Q: The target is a stress-response A/B barrel domain-containing protein from Mycosphaerellales: MPIQRSTCFKLKSPEDAQNMIDAYKTVEQTQQRVSVPLQRAETDSRTYTESEHSTQDGKPYILSVRAHRTLDDPRSQGYNFIANTTFANMEDVKYYDEHCEAHQKLKVFAKDKVAGPPLVLHVET

The starting antibody Fv, with heavy (HC) and light (LC) chains each numbered sequentially, is: VH: QVQLVQSGAEVKKPGSSVKVSCKASGYNIKAYAIHWVRQAPGQGLEWMGEIYALNGGGDYNQRFKGRVTITADESTSTAYMELSSLRSEDTAVYYCARDLDTWSWIVAIWGQGTLVTVSS VL: DIVMTQTPLSLSVTPGQPASISCRSSQSVDDGNNRSQLHWYLQKPGQSPQLLIYEASYRASGVPDRFSGSGSGTDFTLKISRVEAEDVGVYYCMQSLEDPYTFGQGTKLEIK

A model of the two together, with the target as the first chain:
């Protein structure tokens, strides 16, 4: 079952919203999943030799990425930006959090723009 | 299984430099910030700075600006802290540490510490 | 810099009795998400610090439920409902809302 993830931010300055949108667009364009890193060569099960897949570019794995400034509403509790990402399964969500270079670059970029860690919600659809 | 293993104790002369290493295992070093924290003998904890291994970005405590350099080598999964122009008051145990989660600001997983002694 | 002030600086407790440690910050450490970037650590003798409580009230993995945290804004409390011998060491609060991250002076807990 696909997993939808909402990541809700309180941006320190509303003018950073466009920079965050652009950062999430870069995530969408550059995200990829690669084999588990190994020190030498990865396994290639088709030939039972060292995997040649470890030297290839990864493949896109995120089904959709959308990021938007929120509309004004007094019930928003200060949240003013949301990113919605869709994954095929929780394994891909774990990869996004622990290994994805595109996501890591976004987190480094965003750290000085947010008032605290985001609210992260996952649902199964 | 996440571990941070630091280099061994060092004895240094005033005016010299020290470089402490912190080898990370059990996770992708690029996914988390590495922090450096020191503790002088009998004293409290003092945050020195942080680095993101992905791009070398991060922040230093202004108290150490100009004397501390924090770096990382992704290929060896190792972070480094170099402190220059050492003084006797730099005698301390130096810890590396990692955040709890990918989006948390919670220093959680600590190396074993490296004693640096600065004596004339 | 945000100054973190702990009281008491030293605490001597009979085993099985409660203990309470206060941490006050010079300004609010609440983030914009109704969470406090206020964390508690225990440094047992000869060991590295270990995380006990994060974001004021959440216990870290493996931390016994006799440890609890509370507070918001500038005033925070760590409580140990029944002190055990293994709880000896120095307790630190730390804020991570703003750089530089800053620690309290520490509270040494001893068994009497």
């Amino acid at each position: 079952m696909p997993i939808q993830r909402s990541t809700c931010f309180k941006l320190k300055s509303p003018e950073d919203a466009q920079n965050m949108i652009d950062a999430y667009k870069t995530v969408e364009q550059t995200q990829q999943r690669v084999s588990v890193p190994l020190q030498r060569a990865e396994t290639d099960s088709r030939t039972y030799t060292e995997s040649e897949h470890s030297t290839q570019d990864g493949k896109p794995y995120i089904l959709s990425v959308r990021a938007h400034r929120t509309l004004d509403d007094p019930r928003s509790q200060g949240y003013n930006f949301i990113a919605n990402t869709t994954f095929a399964n929780m394994e891909d969500v774990k990869y996004y959090d622990e290994h994805c270079e595109a996501h890591q670059k976004l987190k480094v970029f965003a750290k000085d723009k947010v008032a605290g860690p985001p609210l992260v919600l996952h649902v199964e659809t | 299984q996440v571990q941070l293993v630091q280099s061994g104790a060092e004895v240094k002369k005033p005016g010299s430099s020290v470089k402490v290493s912190c080898k990370a295992s059990g996770y992708n070093i690029k996914a988390y910030a590495i922090h450096w924290v020191r503790q002088a003998p009998g004293q409290g904890l003092e945050w020195m700075g942080e680095i993101y291994a992905l791009n070398g970005g991060g922040d230093y405590n202004q108290r150490f600006k100009g004397r501390v350099t924090i770096t990382a080598d992704e290929s060896t999964s190792t972070a480094y802290m170099e402190l220059s122009s050492l003084r006797s008051e730099d005698t301390a145990v130096y810890y590396c540490a990692r955040d709890l989660d990918t989006w948390s600001w919670i220093v959680a997983i600590w190396g074993q510490g490296t004693l640096v002694t600065v004596s004339s | 810099d945000i100054v973190m002030t702990q009281t008491p600086l030293s605490l001597s407790v009979t085993p099985g009795q409660p203990a309470s440690i206060s941490c006050r910050s010079s300004q609010s450490v609440d983030d914009g998400n109704n969470r406090s970037q206020l964390h508690w650590y225990l440094q047992k003798p000869g060991q590295s610090p270990q995380l006990l409580i994060y974001e004021a009230s959440y216990r870290a993995s493996g931390v016994p439920d006799r440890f609890s945290g509370s507070g918001s804004g500038t005033d925070f409390t760590l409580k140990i409902s029944r002190v055990e011998a293994e709880d000896v060491g120095v307790y630190y609060c730390m804020q991570s809302l703003e750089d530089p991250y800053t620690f309290g002076q520490g509270t040494k807990l001893e068994i009497k």

A: Nothing here is measured in a lab; structures and outcomes alike come from a prediction model.

Q: Briefly, what do HC Trp103Thr and LC Asp31Leu do to binding?

A: They greatly improve predicted binding, and this variant becomes the current lead. HC Trp103 lies against target Phe9, Leu106, Lys107 and Pro118 and hydrogen-bonds to His103, whereas threonine only grazes the surface. LC Leu31 extends the aspartate's contact with target Gly116 to Lys10 and Pro117. The binder shifts, and the backbones of HC Ala31 and Thr102 gain hydrogen bonds to target Lys107. Less bulk may allow better seating, but neither edit can be credited alone.

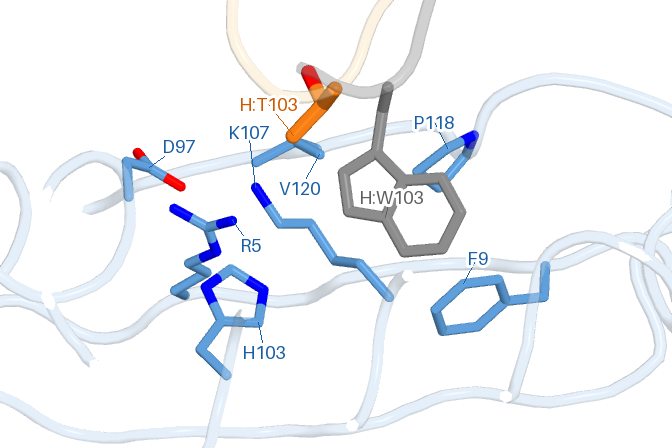
HC Trp103Thr, old side chain gray and new orange, with target residues including Phe9, Lys107 and Pro118 in blue. These views use one predicted model apiece and draw its polar contacts as dashes; some don't hold up in repeat predictions, and the text doesn't count them.

Q: Imagine the current lead with only HC Ile29Phe and HC Trp105Gln changed. How would its affinity compare?

A: Predicted affinity is far lower, and the model cannot place the binder reliably. HC Ile29 has no consistent target contact, but HC Trp105 covers target Lys111 and Val114 through Pro117. Glutamine probably cannot replace that broad ring, though phenylalanine could also disturb its own loop.

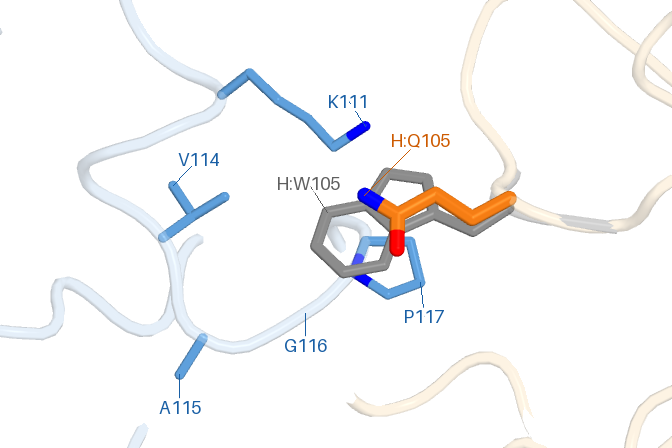
HC Trp105Gln, overlaid on the earlier design's pose, beside target Lys111 and Val114 through Pro117.

Q: Do HC Tyr32Trp and LC Arg35Thr undermine what the current lead does well?

A: Yes, severely, in the prediction, and no trustworthy complex emerges. In the lead, HC Tyr32 hydrogen-bonds to target Glu98, and LC Arg35 to the backbone of target Pro118. Tryptophan lacks tyrosine's hydroxyl and threonine lacks arginine's reach, so both bonds may be lost.

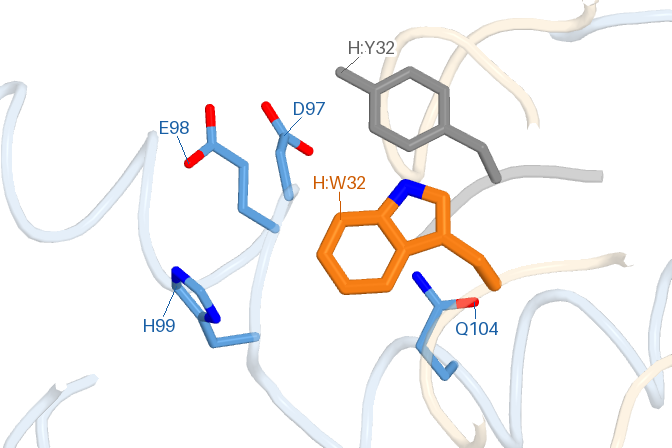
HC Tyr32Trp near target Asp97, Glu98 and His99.

Q: Can I order HC Asn28Arg with HC Tyr52Trp without worrying about losing binding?

A: No, binding is predicted to drop. HC Arg28 bonds to target His99 instead of the Glu98 backbone. HC Trp52 still rests on target Val108 and Lys111 but loses tyrosine's hydrogen bond to that lysine. The bonds from HC Ala31 to target Lys107 and HC Tyr32 to target Glu98 also go, suggesting that the larger side chains unsettle the first heavy-chain loop.

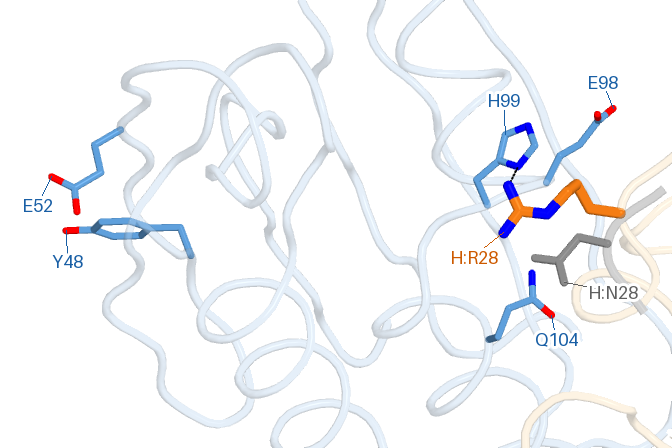
HC Asn28Arg near target Glu98, His99 and Gln104.

Q: What consequence do LC Gly32Ala and LC Asn33Gln have for binding?

A: Predicted binding becomes stronger, and both edits are carried forward. The old residues only skim the target. Now LC Ala32 rests against target Gln77 and Tyr79, and the LC Gln33 backbone bonds to Gln77. LC Arg35 also gains a bond to target Tyr79, so the loop seems to fit this patch more snugly.

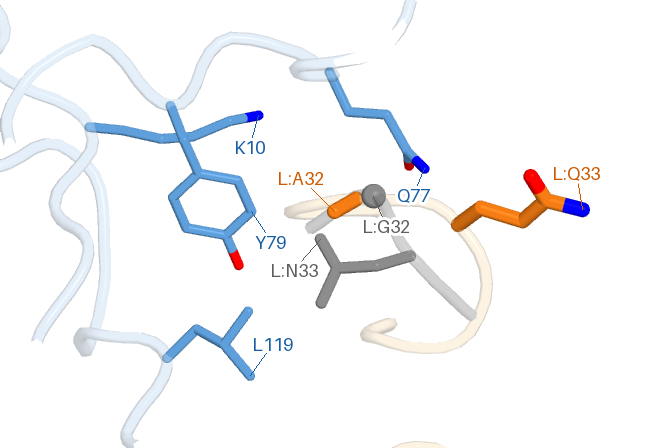
LC Gly32Ala and Asn33Gln with target Lys10, Gln77, Tyr79 and Leu119.

Q: In short, how do HC Gly26Ile and HC Asn28Pro affect binding?

A: They sharply impair modelled binding. HC position 26 makes no lasting contact either way. HC Pro28, which cannot donate a hydrogen bond, loses asparagine's link to the target Glu98 backbone, and HC Tyr32 lets go of Glu98 too. Removing glycine and adding proline may both restrict the loop's shape.

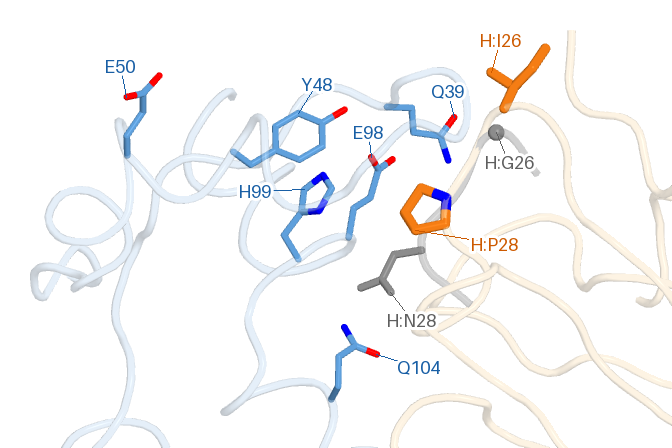
HC Gly26Ile and Asn28Pro with target Tyr48, Glu98 and His99.

Q: Suppose a variant differs from the current lead only by LC Ala32Ser and LC Gln33Ile. How does its affinity compare?

A: Predicted affinity is roughly unchanged, so the lead stays. Serine keeps alanine's packing and adds a hydrogen bond to target Tyr79, without evident net benefit. Isoleucine preserves the bond to target Gln77, plausibly because it comes from the binder's backbone.

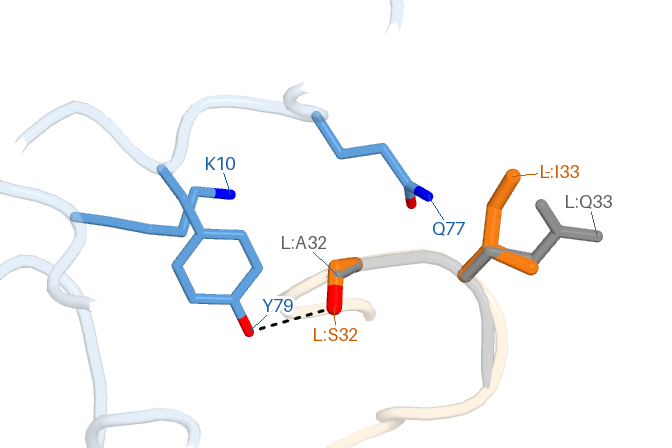
LC Ala32Ser and Gln33Ile with target Lys10, Gln77 and Tyr79.

Q: Do HC Ala31Arg and HC Trp105Tyr undercut the current lead?

A: Yes, predicted binding falls steeply. HC Arg31 bonds to the backbones of target Glu98 and His99, but alanine's backbone bond to target Lys107 disappears, as do the links from HC Asn28 and Tyr32 to Glu98. The smaller HC Tyr105 keeps target Lys111, Gly116 and Pro117 but misses Val114 and Ala115. Crowding at one site and reduced coverage at the other may both matter.

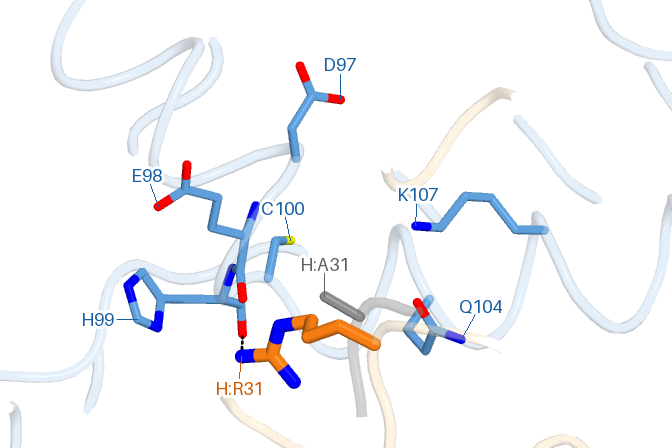
HC Ala31Arg near target Glu98, His99 and Lys107.

Q: Could I order HC Asn28Leu with HC Trp105Ser and expect to keep binding?

A: No, a large drop is predicted, with no dependable placement of the binder. Leucine has no amide to copy the HC Asn28 bond to target Glu98, and serine is probably too small to cover target Val114 through Pro117 as tryptophan does.

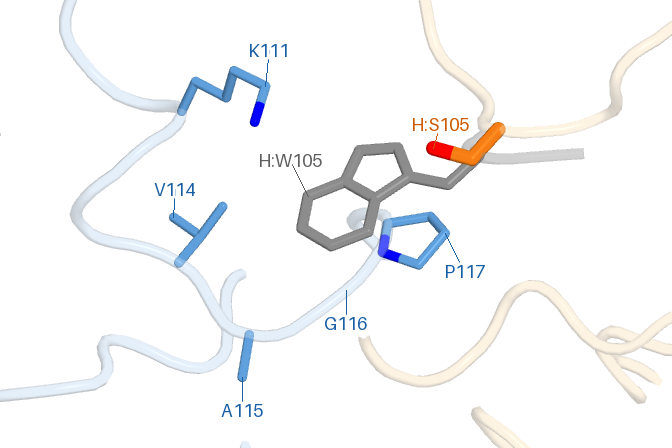
HC Trp105Ser beside target Lys111 and Val114 through Pro117.

Q: What happens to binding with HC Thr103Trp and LC Gln33Asn?

A: It is predicted to weaken. Both edits restore starting residues. LC Asn33 keeps the backbone bond to target Gln77. HC Trp103 keeps target Pro118, gives up Val120 and reaches Phe9, Lys107, Ala110 and Val114, while neighbouring HC Thr102 no longer uses its backbone to bond to Lys107. Wider contact may come at the cost of the loop's seating.

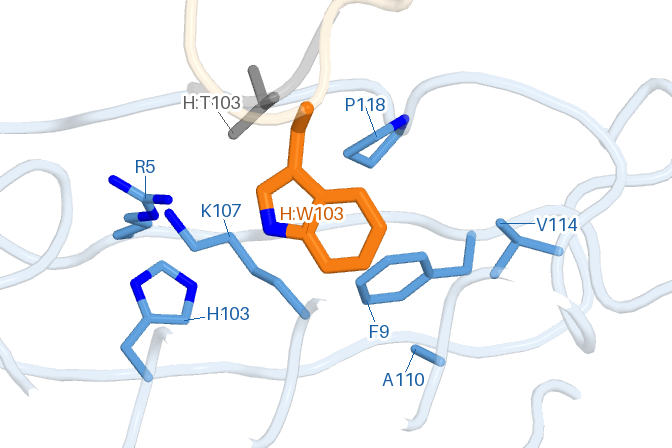
HC Thr103Trp among target Phe9, Lys107, Ala110, Val114 and Pro118.

Q: Briefly, HC Asn55Lys with LC Ala56Gly, and binding?

A: Predicted binding improves, and this variant becomes the current lead. The contacts do not explain why. HC position 55 touches target Val108 before and after, LC position 56 has no stable contact, and HC Tyr52 actually loses its bond to target Lys111.

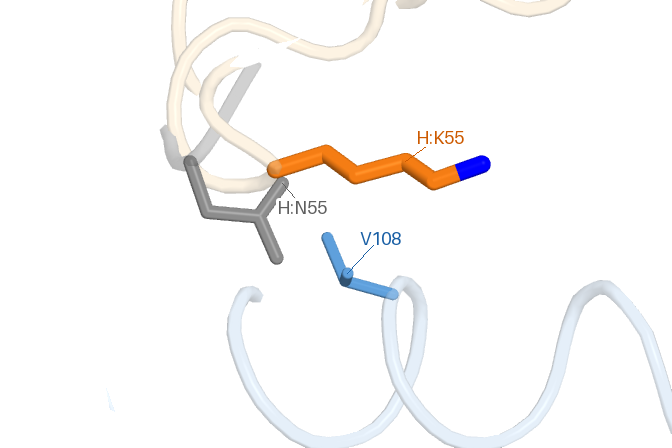
HC Asn55Lys beside target Val108.

Q: Picture that lead with just HC Asn28Ser and HC Lys55Trp. Where does its affinity stand?

A: Far lower, by prediction. HC Ser28 merely brushes target Glu98 and His99, apparently too short to make asparagine's hydrogen bond. HC Trp55 retains contact with target Val108, though its bulk could contribute, and HC Thr103 comes away from target Pro118.

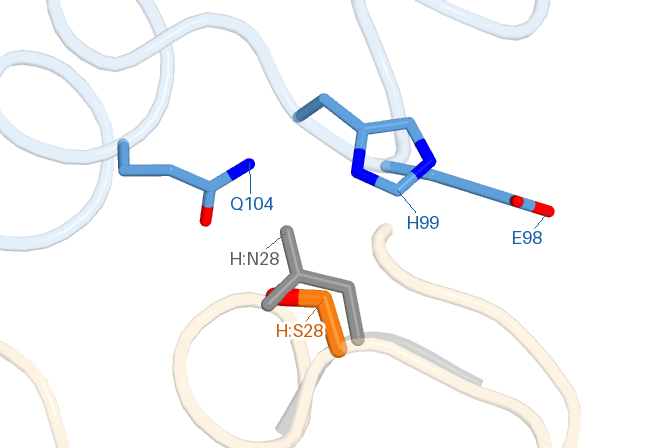
HC Asn28Ser near target Glu98, His99 and Gln104.

Q: Do HC Ala31Thr and HC Thr102Ser undermine the current lead?

A: Yes, predicted binding is weaker, although the contacts offer no clear reason. Both positions keep their backbone bonds to target Lys107, while HC Thr31 adds a bond to the target Glu98 backbone and HC Ser102 adds one to that of target Asp97. Extra hydrogen bonds do not guarantee a better design.

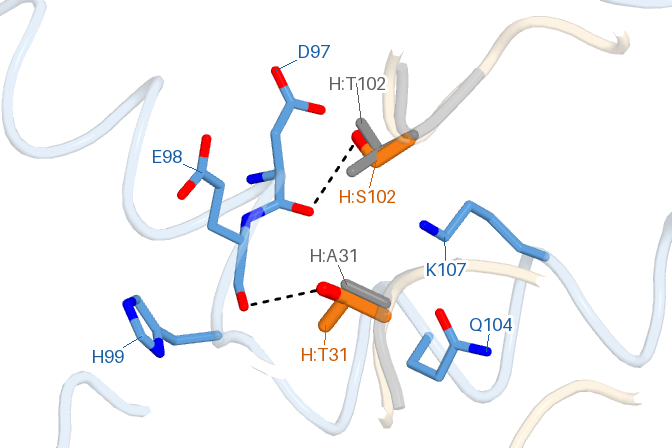
HC Ala31Thr and Thr102Ser with target Asp97, Glu98 and Lys107.

Q: Can I order HC Thr102Asp with HC Thr103Trp without risking binding?

A: No, binding is expected to drop. HC Asp102 forms salt bridges with target Arg5 and Lys107, but puts a negative charge beside target Asp97, where threonine offers a hydrogen bond. HC Trp103 again leaves target Val120 for the area around Phe9, and HC Tyr32 loses target Glu98. Repulsion and bulk may outweigh the salt bridges.

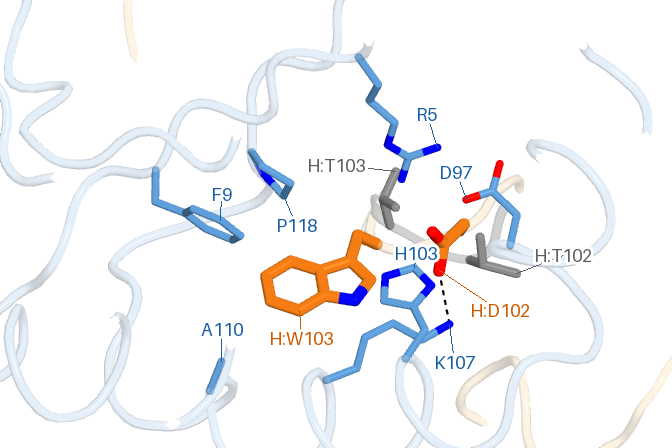
HC Thr102Asp and Thr103Trp with target Arg5, Phe9, Asp97 and Lys107.

Q: What follows for binding from HC Thr103Trp with LC Arg35Asn?

A: Computed binding becomes much weaker. LC Asn35 loses arginine's bonds to target Tyr79 and the Pro118 backbone. HC Trp103 again lies against target Phe9 and Lys107, and the backbones of HC Ala31 and Thr102 release Lys107. The drop exceeds those of the other variants restoring this tryptophan, which suggests that arginine's reach matters.

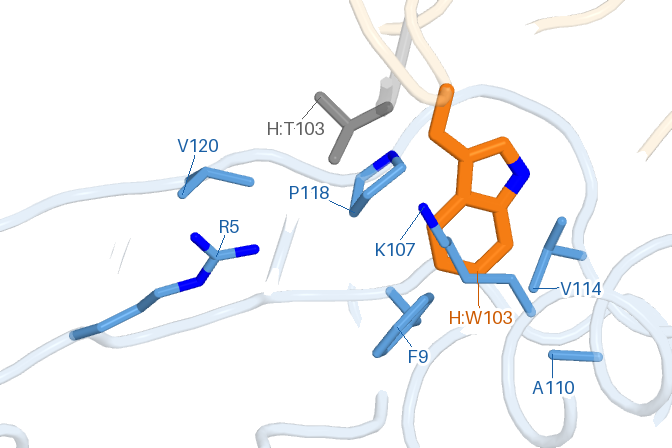
HC Thr103Trp near target Phe9, Lys107, Pro118 and Val120.

Q: In brief, what do HC Thr103Gly and LC Gln33Pro do to binding?

A: They badly impair it in the model. Glycine gives up threonine's packing against target Pro118 and Val120, and the HC Thr102 backbone loses its bond to target Lys107. LC Pro33 touches target Gln77 but loses the backbone bond, perhaps because proline has no amide hydrogen. Either edit could be responsible.

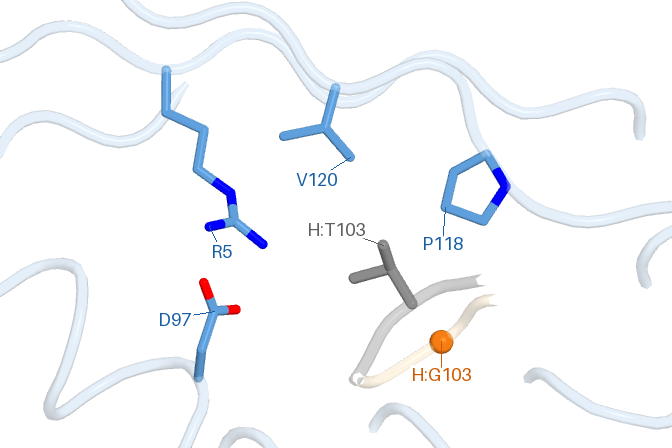
HC Thr103Gly near target Arg5, Asp97, Pro118 and Val120.

Q: Imagine changing only HC Thr102Ser and HC Ser104Trp. How would affinity compare with the current lead?

A: It is predicted to be far lower, and the arrangement of the complex is uncertain. In the lead, HC Thr102 holds target Asp97 and Lys107, while HC Ser104 just grazes target Pro117. The other variant carrying HC Ser102 keeps its contacts and suffers less, so a lack of room for tryptophan is the likelier cause.

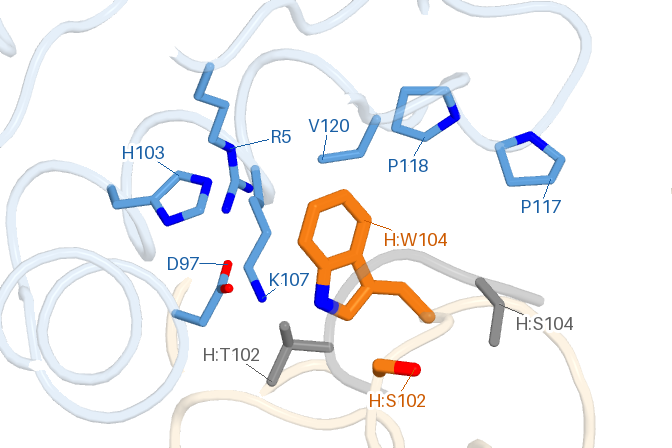
HC Thr102Ser and Ser104Trp, overlaid on the earlier design's pose, with target Asp97, Lys107 and Pro117.

Q: Which design ranks best overall?

A: The one carrying HC Asn55Lys and Trp103Thr with LC Asp31Leu, Gly32Ala, Asn33Gln and Ala56Gly. Its predicted binding is far better than the start's, and its interface is modelled with confidence. Its sequence is: VH: QVQLVQSGAEVKKPGSSVKVSCKASGYNIKAYAIHWVRQAPGQGLEWMGEIYALKGGGDYNQRFKGRVTITADESTSTAYMELSSLRSEDTAVYYCARDLDTTSWIVAIWGQGTLVTVSS VL: DIVMTQTPLSLSVTPGQPASISCRSSQSVDLAQNRSQLHWYLQKPGQSPQLLIYEGSYRASGVPDRFSGSGSGTDFTLKISRVEAEDVGVYYCMQSLEDPYTFGQGTKLEIK

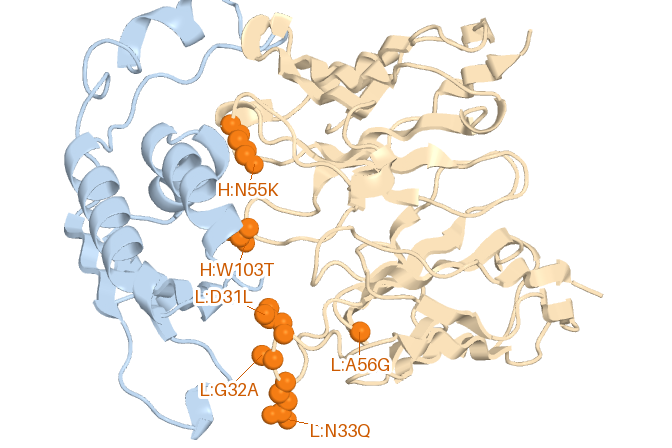
The final complex, target pale blue and binder pale orange, with side chains that differ from the start as orange spheres.

Q: So what does this target want from a binder?

A: Since the edits come in pairs, preferences at single positions are inferences. The predictions favor a broad aromatic ring, tryptophan, at HC 105, lying over target Lys111, Val114, Gly116 and Pro117. They favor compact threonines nearby: HC 103 against target Pro118 and Val120, and HC 102 bonding to target Asp97 and Lys107. Around target Glu98, they favor the hydrogen-bonding side chains of HC Asn28 and Tyr32, with a small HC Ala31.

On the light chain, they favor Leu31 against target Lys10, Gly116 and Pro117, alanine or serine at LC 32, a backbone at LC 33 free to bond to target Gln77, and the long LC Arg35 reaching target Tyr79 and Pro118. The best design also keeps salt bridges from HC Lys30 to target Glu101 and HC Glu50 to target Lys111, though no variant tests them.

The predictions argue against shrinking HC Trp105 or LC Arg35, replacing HC Asn28, adding bulk at HC 31, 32 or 104, and using either tryptophan or glycine at HC 103. They also disfavor proline at LC 33 and a negative charge beside target Asp97.